The binder, an antibody Fv, covered a surface formed by the target's N-terminal tail, the helix that follows it, the loop after that helix and part of a later helix. The target was a DUF1844 domain-containing protein from Desulfobacterales, possibly a single domain of it.

Target sequence: MPEINFITFLLSLNSSALVHLGQHADPTSGATAKNLPVAKQTIDVIAMLEEKTRGNLTDEEKRLLTNVLYELRLLYVKETGGE

Starting Fv: VH: QVQLVQSGAEVKKPGSSVKVSCKASGGFKLQDLFGWVRQAPGQGLEWVGSVFVALDKTNYARKFQGRVTITADKSSNIAYMELTSLRFEDTAVYYCARSHLFYPLPPFGIISTGMDVWGQGTTVTVSS VL: QSALTQPPSASGSPGQSVTISCTGTYNDFGDYTSVSWYQQHAGKVPKLMIFEDSRRPSGVPDRFSGSKSGNTASLTVSGLQAEDEADYYCSSFNLNTLRAVFGGGTKLTVL

All structures and changes in binding came from computation, not from experiment. Residues are numbered sequentially along each chain, not by an antibody scheme. H: and L: mark the binder's heavy and light chains, and unprefixed residues belong to the target. A script chose the substitutions, applying each set to the incumbent, the best design up to that point.

## Design 1

H:L30M/H:F102S/H:Y103V/H:I111F ranked far worse than the starting Fv. Originally, H:Leu30 in CDR-H1 lay against Asn67, Val68 and Glu71. In CDR-H3, H:Phe102 covered Ser15, Val19, His24 and Pro27, H:Tyr103 covered Thr8, Leu11 and Ser12, and H:Ile111 met Pro27. The variant could not be placed reliably on the target. Removing two aromatic rings was a plausible cause, though no substitution was isolated.

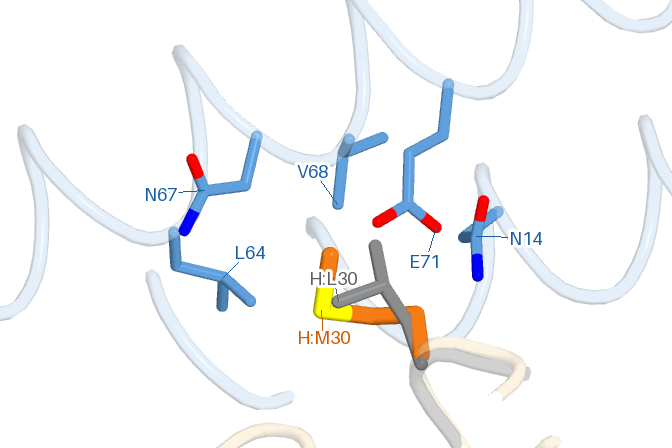
H:L30M near Asn67, Val68 and Glu71, with the old side chain gray, the new one orange and target residues blue. Here and below, any dashes link polar atoms that lie close in one sampled model; the text counts only contacts that most of the models share.

## Design 2

L:R55N left predicted binding about level, and the incumbent stayed. The CDR-L2 arginine had hydrogen-bonded to the Pro27 backbone, while the shorter asparagine made no lasting contact. That bond apparently contributed little.

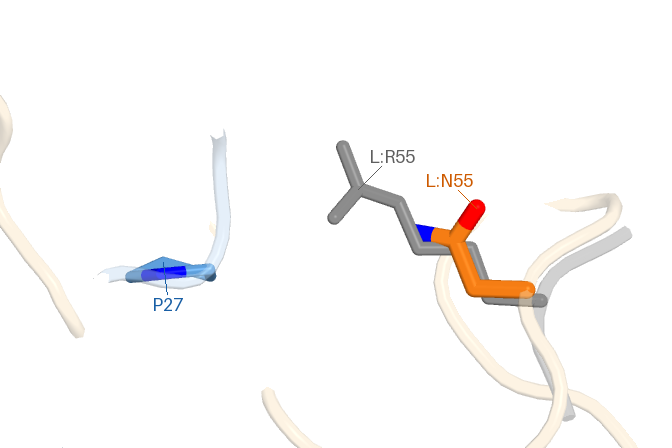
L:R55N beside Pro27.

## Design 3

H:I110Y underperformed in silico. Tyrosine rested on Pro2 as isoleucine had, but H:Pro107 lost its contacts with Ile4, Thr8 and Ser12. The larger ring may have shifted CDR-H3 away from the helix.

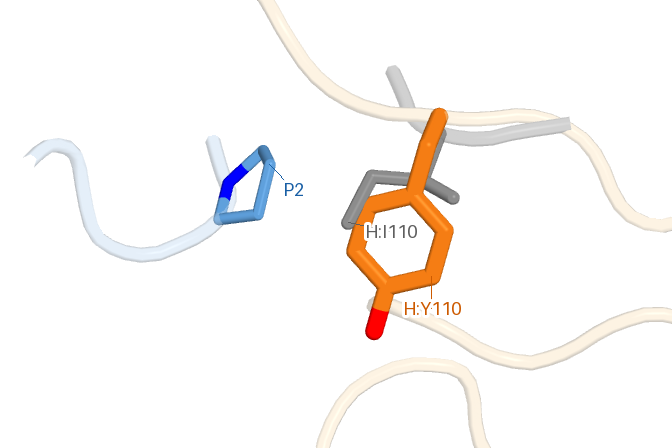
H:I110Y next to Pro2.

## Design 4

H:H100N was a predicted gain and became the incumbent. Both side chains only grazed His24 from CDR-H3. Elsewhere, H:Leu30 lost contact with Asn67 and Glu71, and H:Gln31 no longer packed against Asn14. These changes did not account for the gain, although a smaller polar residue may have suited the loop better.

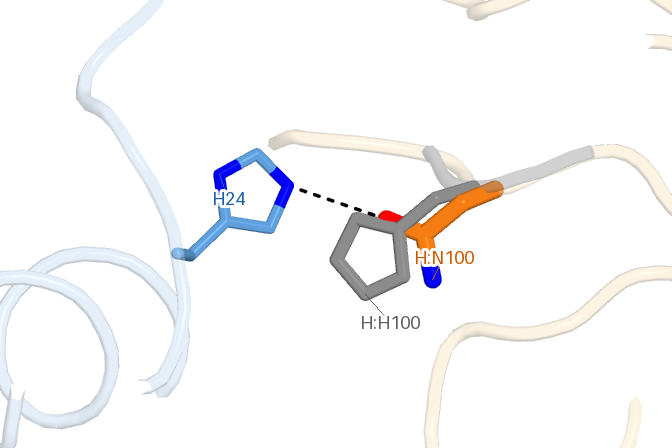
H:H100N and the target's His24.

## Design 5

H:Y103F/H:P106L/H:G109K/L:N96L outperformed the incumbent in silico, and all four were carried forward. H:Phe103 kept Leu11, Ser12 and a backbone hydrogen bond to Ser15, but gave up Thr8 and a backbone bond to Ser12. H:Pro104 also lost its bond to Ser12. H:Leu106 and H:Lys109 made no persistent contact, and L:Leu96 in CDR-L3 only brushed Pro2.

Meanwhile, H:Phe108 gained Pro2, Glu3 and Thr8. CDR-H3 may have settled more fully onto the tail, but no single substitution could be credited.

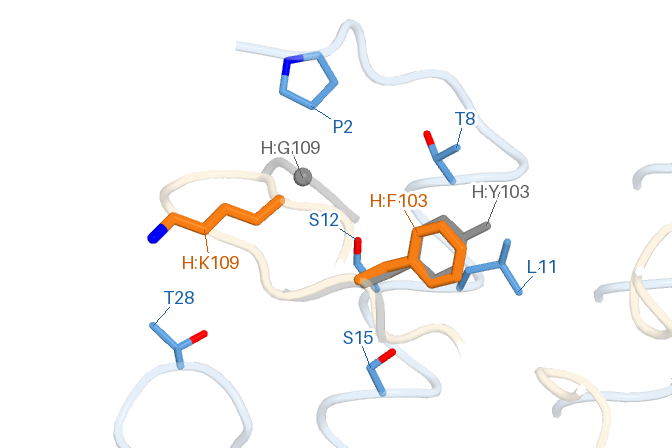
H:Y103F/H:G109K with Pro2, Thr8, Leu11, Ser12 and Ser15.

## Design 6

H:Q31E produced a large predicted gain and was kept. Glutamine had packed against Leu11 and hydrogen-bonded to Asn14 and Ser15. Glutamate instead lay against Leu18 and His24 and hydrogen-bonded to the histidine, while H:Leu55 in CDR-H2 lost Glu60. A carboxylate is a good acceptor for an imidazole NH, so this pairing probably outweighed the lost contacts.

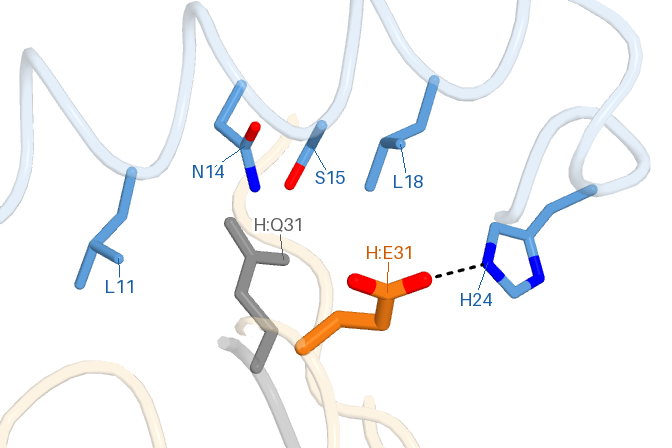
H:Q31E among Leu11, Asn14, Ser15, Leu18 and His24.

## Design 7

H:L105P was computed to be unfavorable. Leucine had covered Phe9 and Ser12, whereas proline scarcely reached Ser12. H:Phe108 also lost Glu3. H:Phe103 regained a backbone bond to Ser12, which apparently could not replace the hydrophobic contact with Phe9.

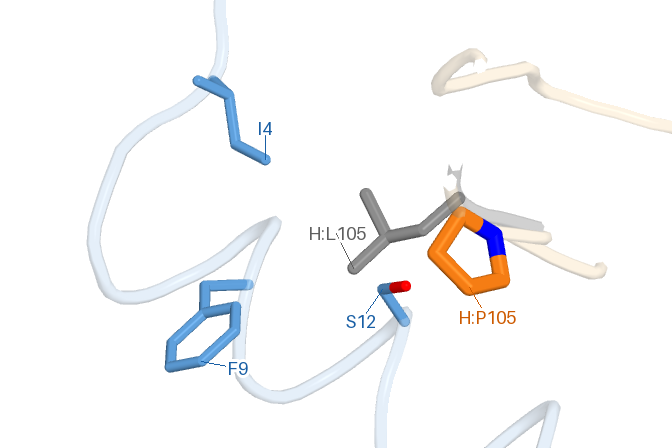
H:L105P near Ile4, Phe9 and Ser12.

## Design 8

With H:N100E came a large predicted loss. Glutamate, like asparagine, made only glancing contact with His24, so the contacts offered no explanation. A second carboxylate near the histidine already engaged by H:Glu31 may have been poorly accommodated.

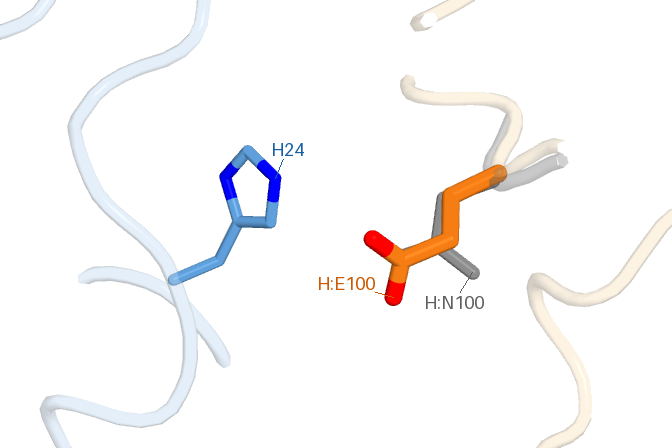
H:N100E alongside His24.

## Design 9

H:F108P was expected to hurt binding. Phenylalanine had spanned Pro2, Glu3, Ile4 and Thr8, but proline retained only Ile4, and H:Leu105 lost Ser12. The broad ring seemed to bridge tail and helix in a way that a small, rigid residue could not.

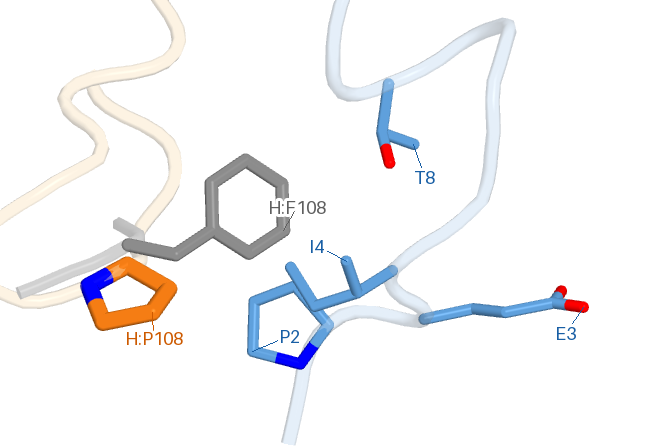
H:F108P with Pro2, Glu3, Ile4 and Thr8.

## Design 10

H:L101Y ranked far below the incumbent. Leucine had only skimmed Ser15, and tyrosine made no stable target contact. So small a change at the interface did not explain the drop; the leucine may have helped to shape CDR-H3.

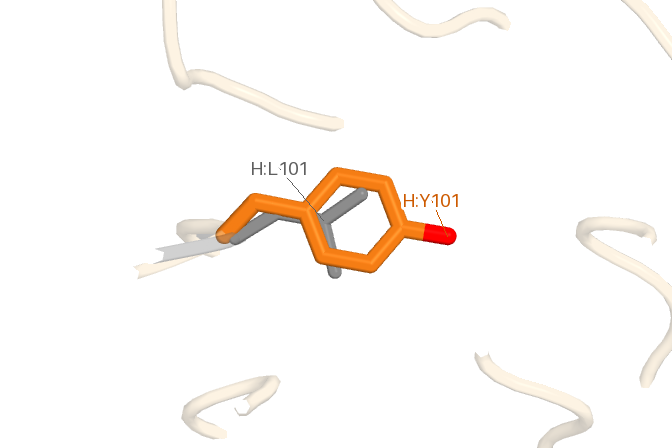
H:L101Y, with no target residue near enough to be drawn.

## Design 11

H:L105K was computed to be strongly unfavorable. Leucine had packed against Phe9 and Ser12, but the lysine variant yielded no dependable binding pose. A charged amine was probably a poor match for the nonpolar surface around Phe9.

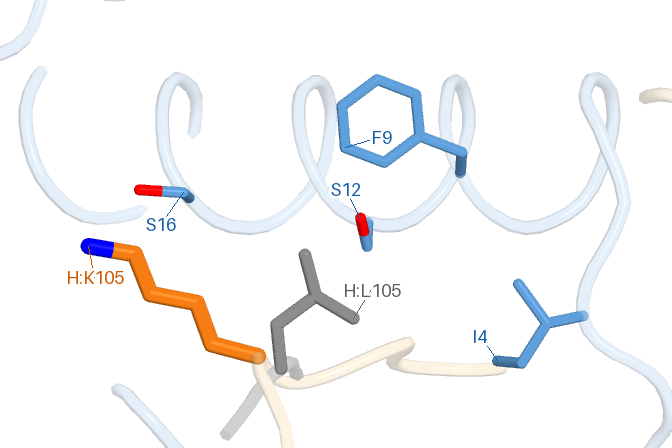
H:L105K near Ile4, Phe9, Ser12 and Ser16.

## Design 12

H:L105W underperformed by a wide margin in silico. Tryptophan kept Phe9 and Ser12 and added Ile4, while H:Phe108 lost Glu3. Taken with proline and lysine, this suggested that the site needed leucine's size and shape as well as its hydrophobicity.

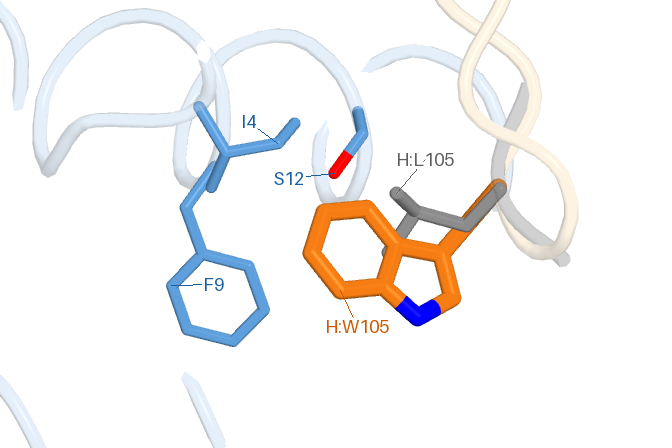
H:L105W against Ile4, Phe9 and Ser12.

## Design 13

H:N100R/H:F102V/L:R55L/L:L96F gave a large predicted loss. H:Arg100 packed against His24 and hydrogen-bonded to it, but H:Val102 kept only Pro27, dropping Ser15 and His24. L:Leu55 lost the bond to Pro27, and L:Phe96 had no regular contact. H:Ile111 also left Pro27, and H:Leu55 left Leu64. Thinner coverage of the target's loop may have mattered, though the four effects could not be separated.

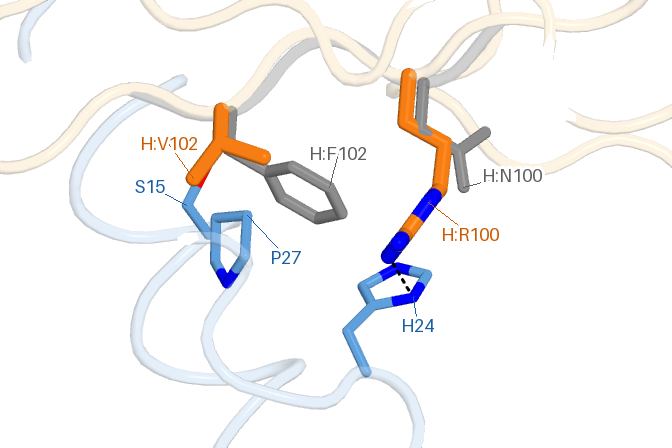
H:F102V/H:N100R with Ser15, His24 and Pro27.

## Design 14

H:E31S was expected to hurt considerably. Serine merely brushed Asn14, giving up glutamate's packing on Leu18 and His24 and its hydrogen bond to His24. H:Leu55 recovered Glu60. As with glutamine, the comparison suggested that both reach and a carboxylate counted here.

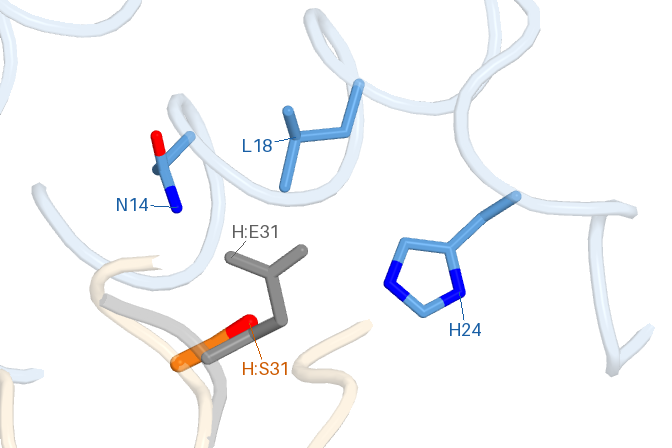
H:E31S near Asn14, Leu18 and His24.

## Design 15

For H:L101E, the predicted loss was large. Glutamate grazed Ser15 as leucine had, and H:Phe52 in CDR-H2 lost its packing on Leu11. With both a charged and an aromatic replacement faring badly, H:Leu101 probably supported the surrounding loops.

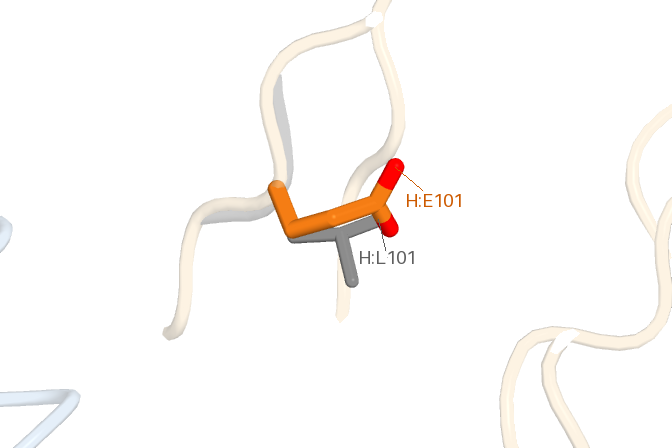
H:L101E, shown without target residues because none lay close enough.

## Design 16

H:F103L/H:F108H/H:I110Y/L:R55G ranked much worse. H:Leu103 exchanged Leu11 for Thr8 but kept Ser12 and the backbone bond to Ser15. H:His108 hydrogen-bonded to Thr8 yet lost Pro2 and Glu3. H:Tyr110 made only light contacts, L:Gly55 lost the Pro27 bond, and H:Leu55 lost Leu64. Reduced nonpolar packing was a likely factor, and H:I110Y alone had already underperformed in an earlier background.

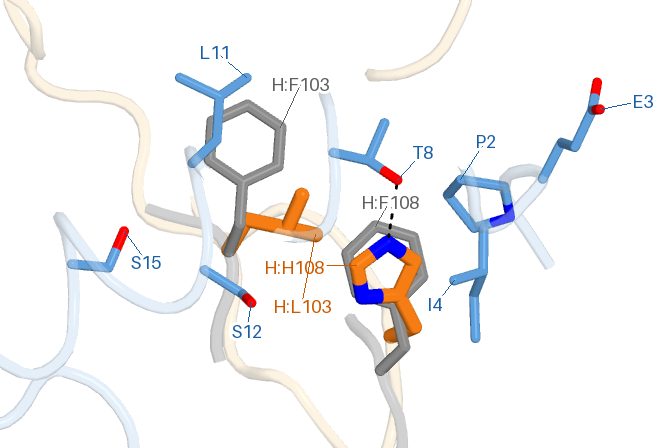
H:F108H/H:F103L with Pro2, Ile4, Thr8, Leu11, Ser12 and Ser15.

## Design 17

H:L30N/H:L55M/H:F108L/L:Y32K was a predicted loss. H:Asn30 traded packing on Asn67, Val68 and Glu71 for hydrogen bonds to Glu71, and H:Met55 added Glu60 to Ile7 and Leu64. H:Leu108 lost Glu3 and Thr8. In CDR-L1, L:Lys32 hardly reached Met1, where tyrosine had bonded to the backbone and covered both Met1 and Pro2. H:Glu31 also came close to Glu71. Charge repulsion and a looser hold on the tail could both have contributed.

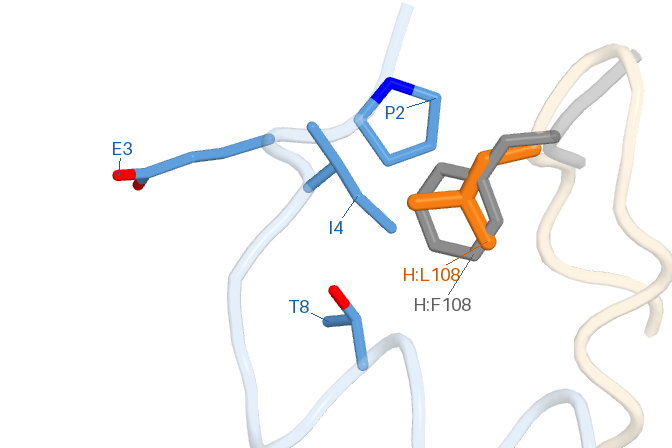
H:F108L beside Pro2, Glu3, Ile4 and Thr8.

## Design 18

H:F102Y was computed to be highly unfavorable. Tyrosine kept His24 and Pro27 but lost Ser15. The only chemical difference was a hydroxyl, which suggested a snug site with no room or partner for it.

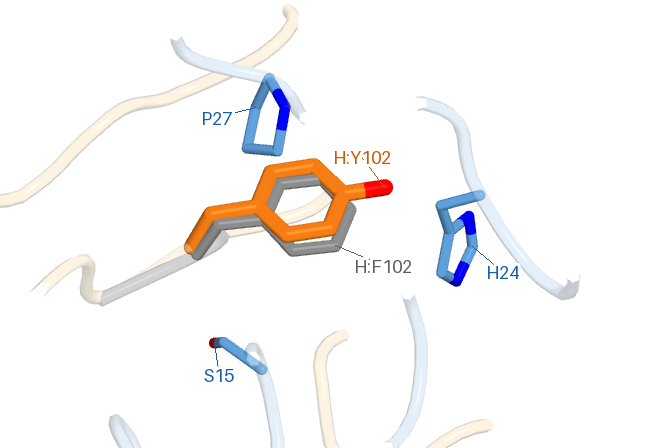
H:F102Y near Ser15, His24 and Pro27.

## The final design

Design 6 was the best overall, ranking far better than the start, with a confidently predicted interface. It carried H:Q31E/H:H100N/H:Y103F/H:P106L/H:G109K/L:N96L.

Final Fv: VH: QVQLVQSGAEVKKPGSSVKVSCKASGGFKLEDLFGWVRQAPGQGLEWVGSVFVALDKTNYARKFQGRVTITADKSSNIAYMELTSLRFEDTAVYYCARSNLFFPLLPFKIISTGMDVWGQGTTVTVSS VL: QSALTQPPSASGSPGQSVTISCTGTYNDFGDYTSVSWYQQHAGKVPKLMIFEDSRRPSGVPDRFSGSKSGNTASLTVSGLQAEDEADYYCSSFNLLTLRAVFGGGTKLTVL

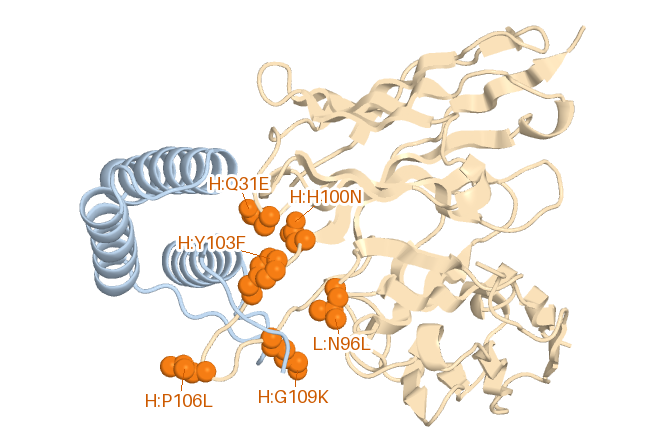
The whole final complex, with the target pale blue, the binder pale orange and side chains that differ from the start as orange spheres.

## What the target wants

The predictions favored a largely nonpolar CDR-H3 spread across the tail, helix and loop. This meant an unmodified phenyl ring at H:102 over Ser15, His24 and Pro27, leucine at H:105 against Phe9, and a broad ring at H:108 between the tail and Thr8. Isoleucine was preferred to tyrosine at H:110. H:Phe103 covered Leu11 and Ser12, although its advantage over tyrosine was never isolated.

The clearest polar preference was glutamate at H:31, paired with His24, whereas the bond from L:Arg55 appeared dispensable. Away from close contact, the predictions favored asparagine at H:100 and leucine at H:101. H:Leu30, H:Phe52, H:Leu55, H:Ile111 and L:Tyr32 completed the modelled interface but were not tested individually.

The changes to avoid, by these predictions, were glutamate at H:100 or H:101, tyrosine at H:101 or H:102, serine at H:31, proline at H:105 or H:108, and charge or extra bulk at H:105.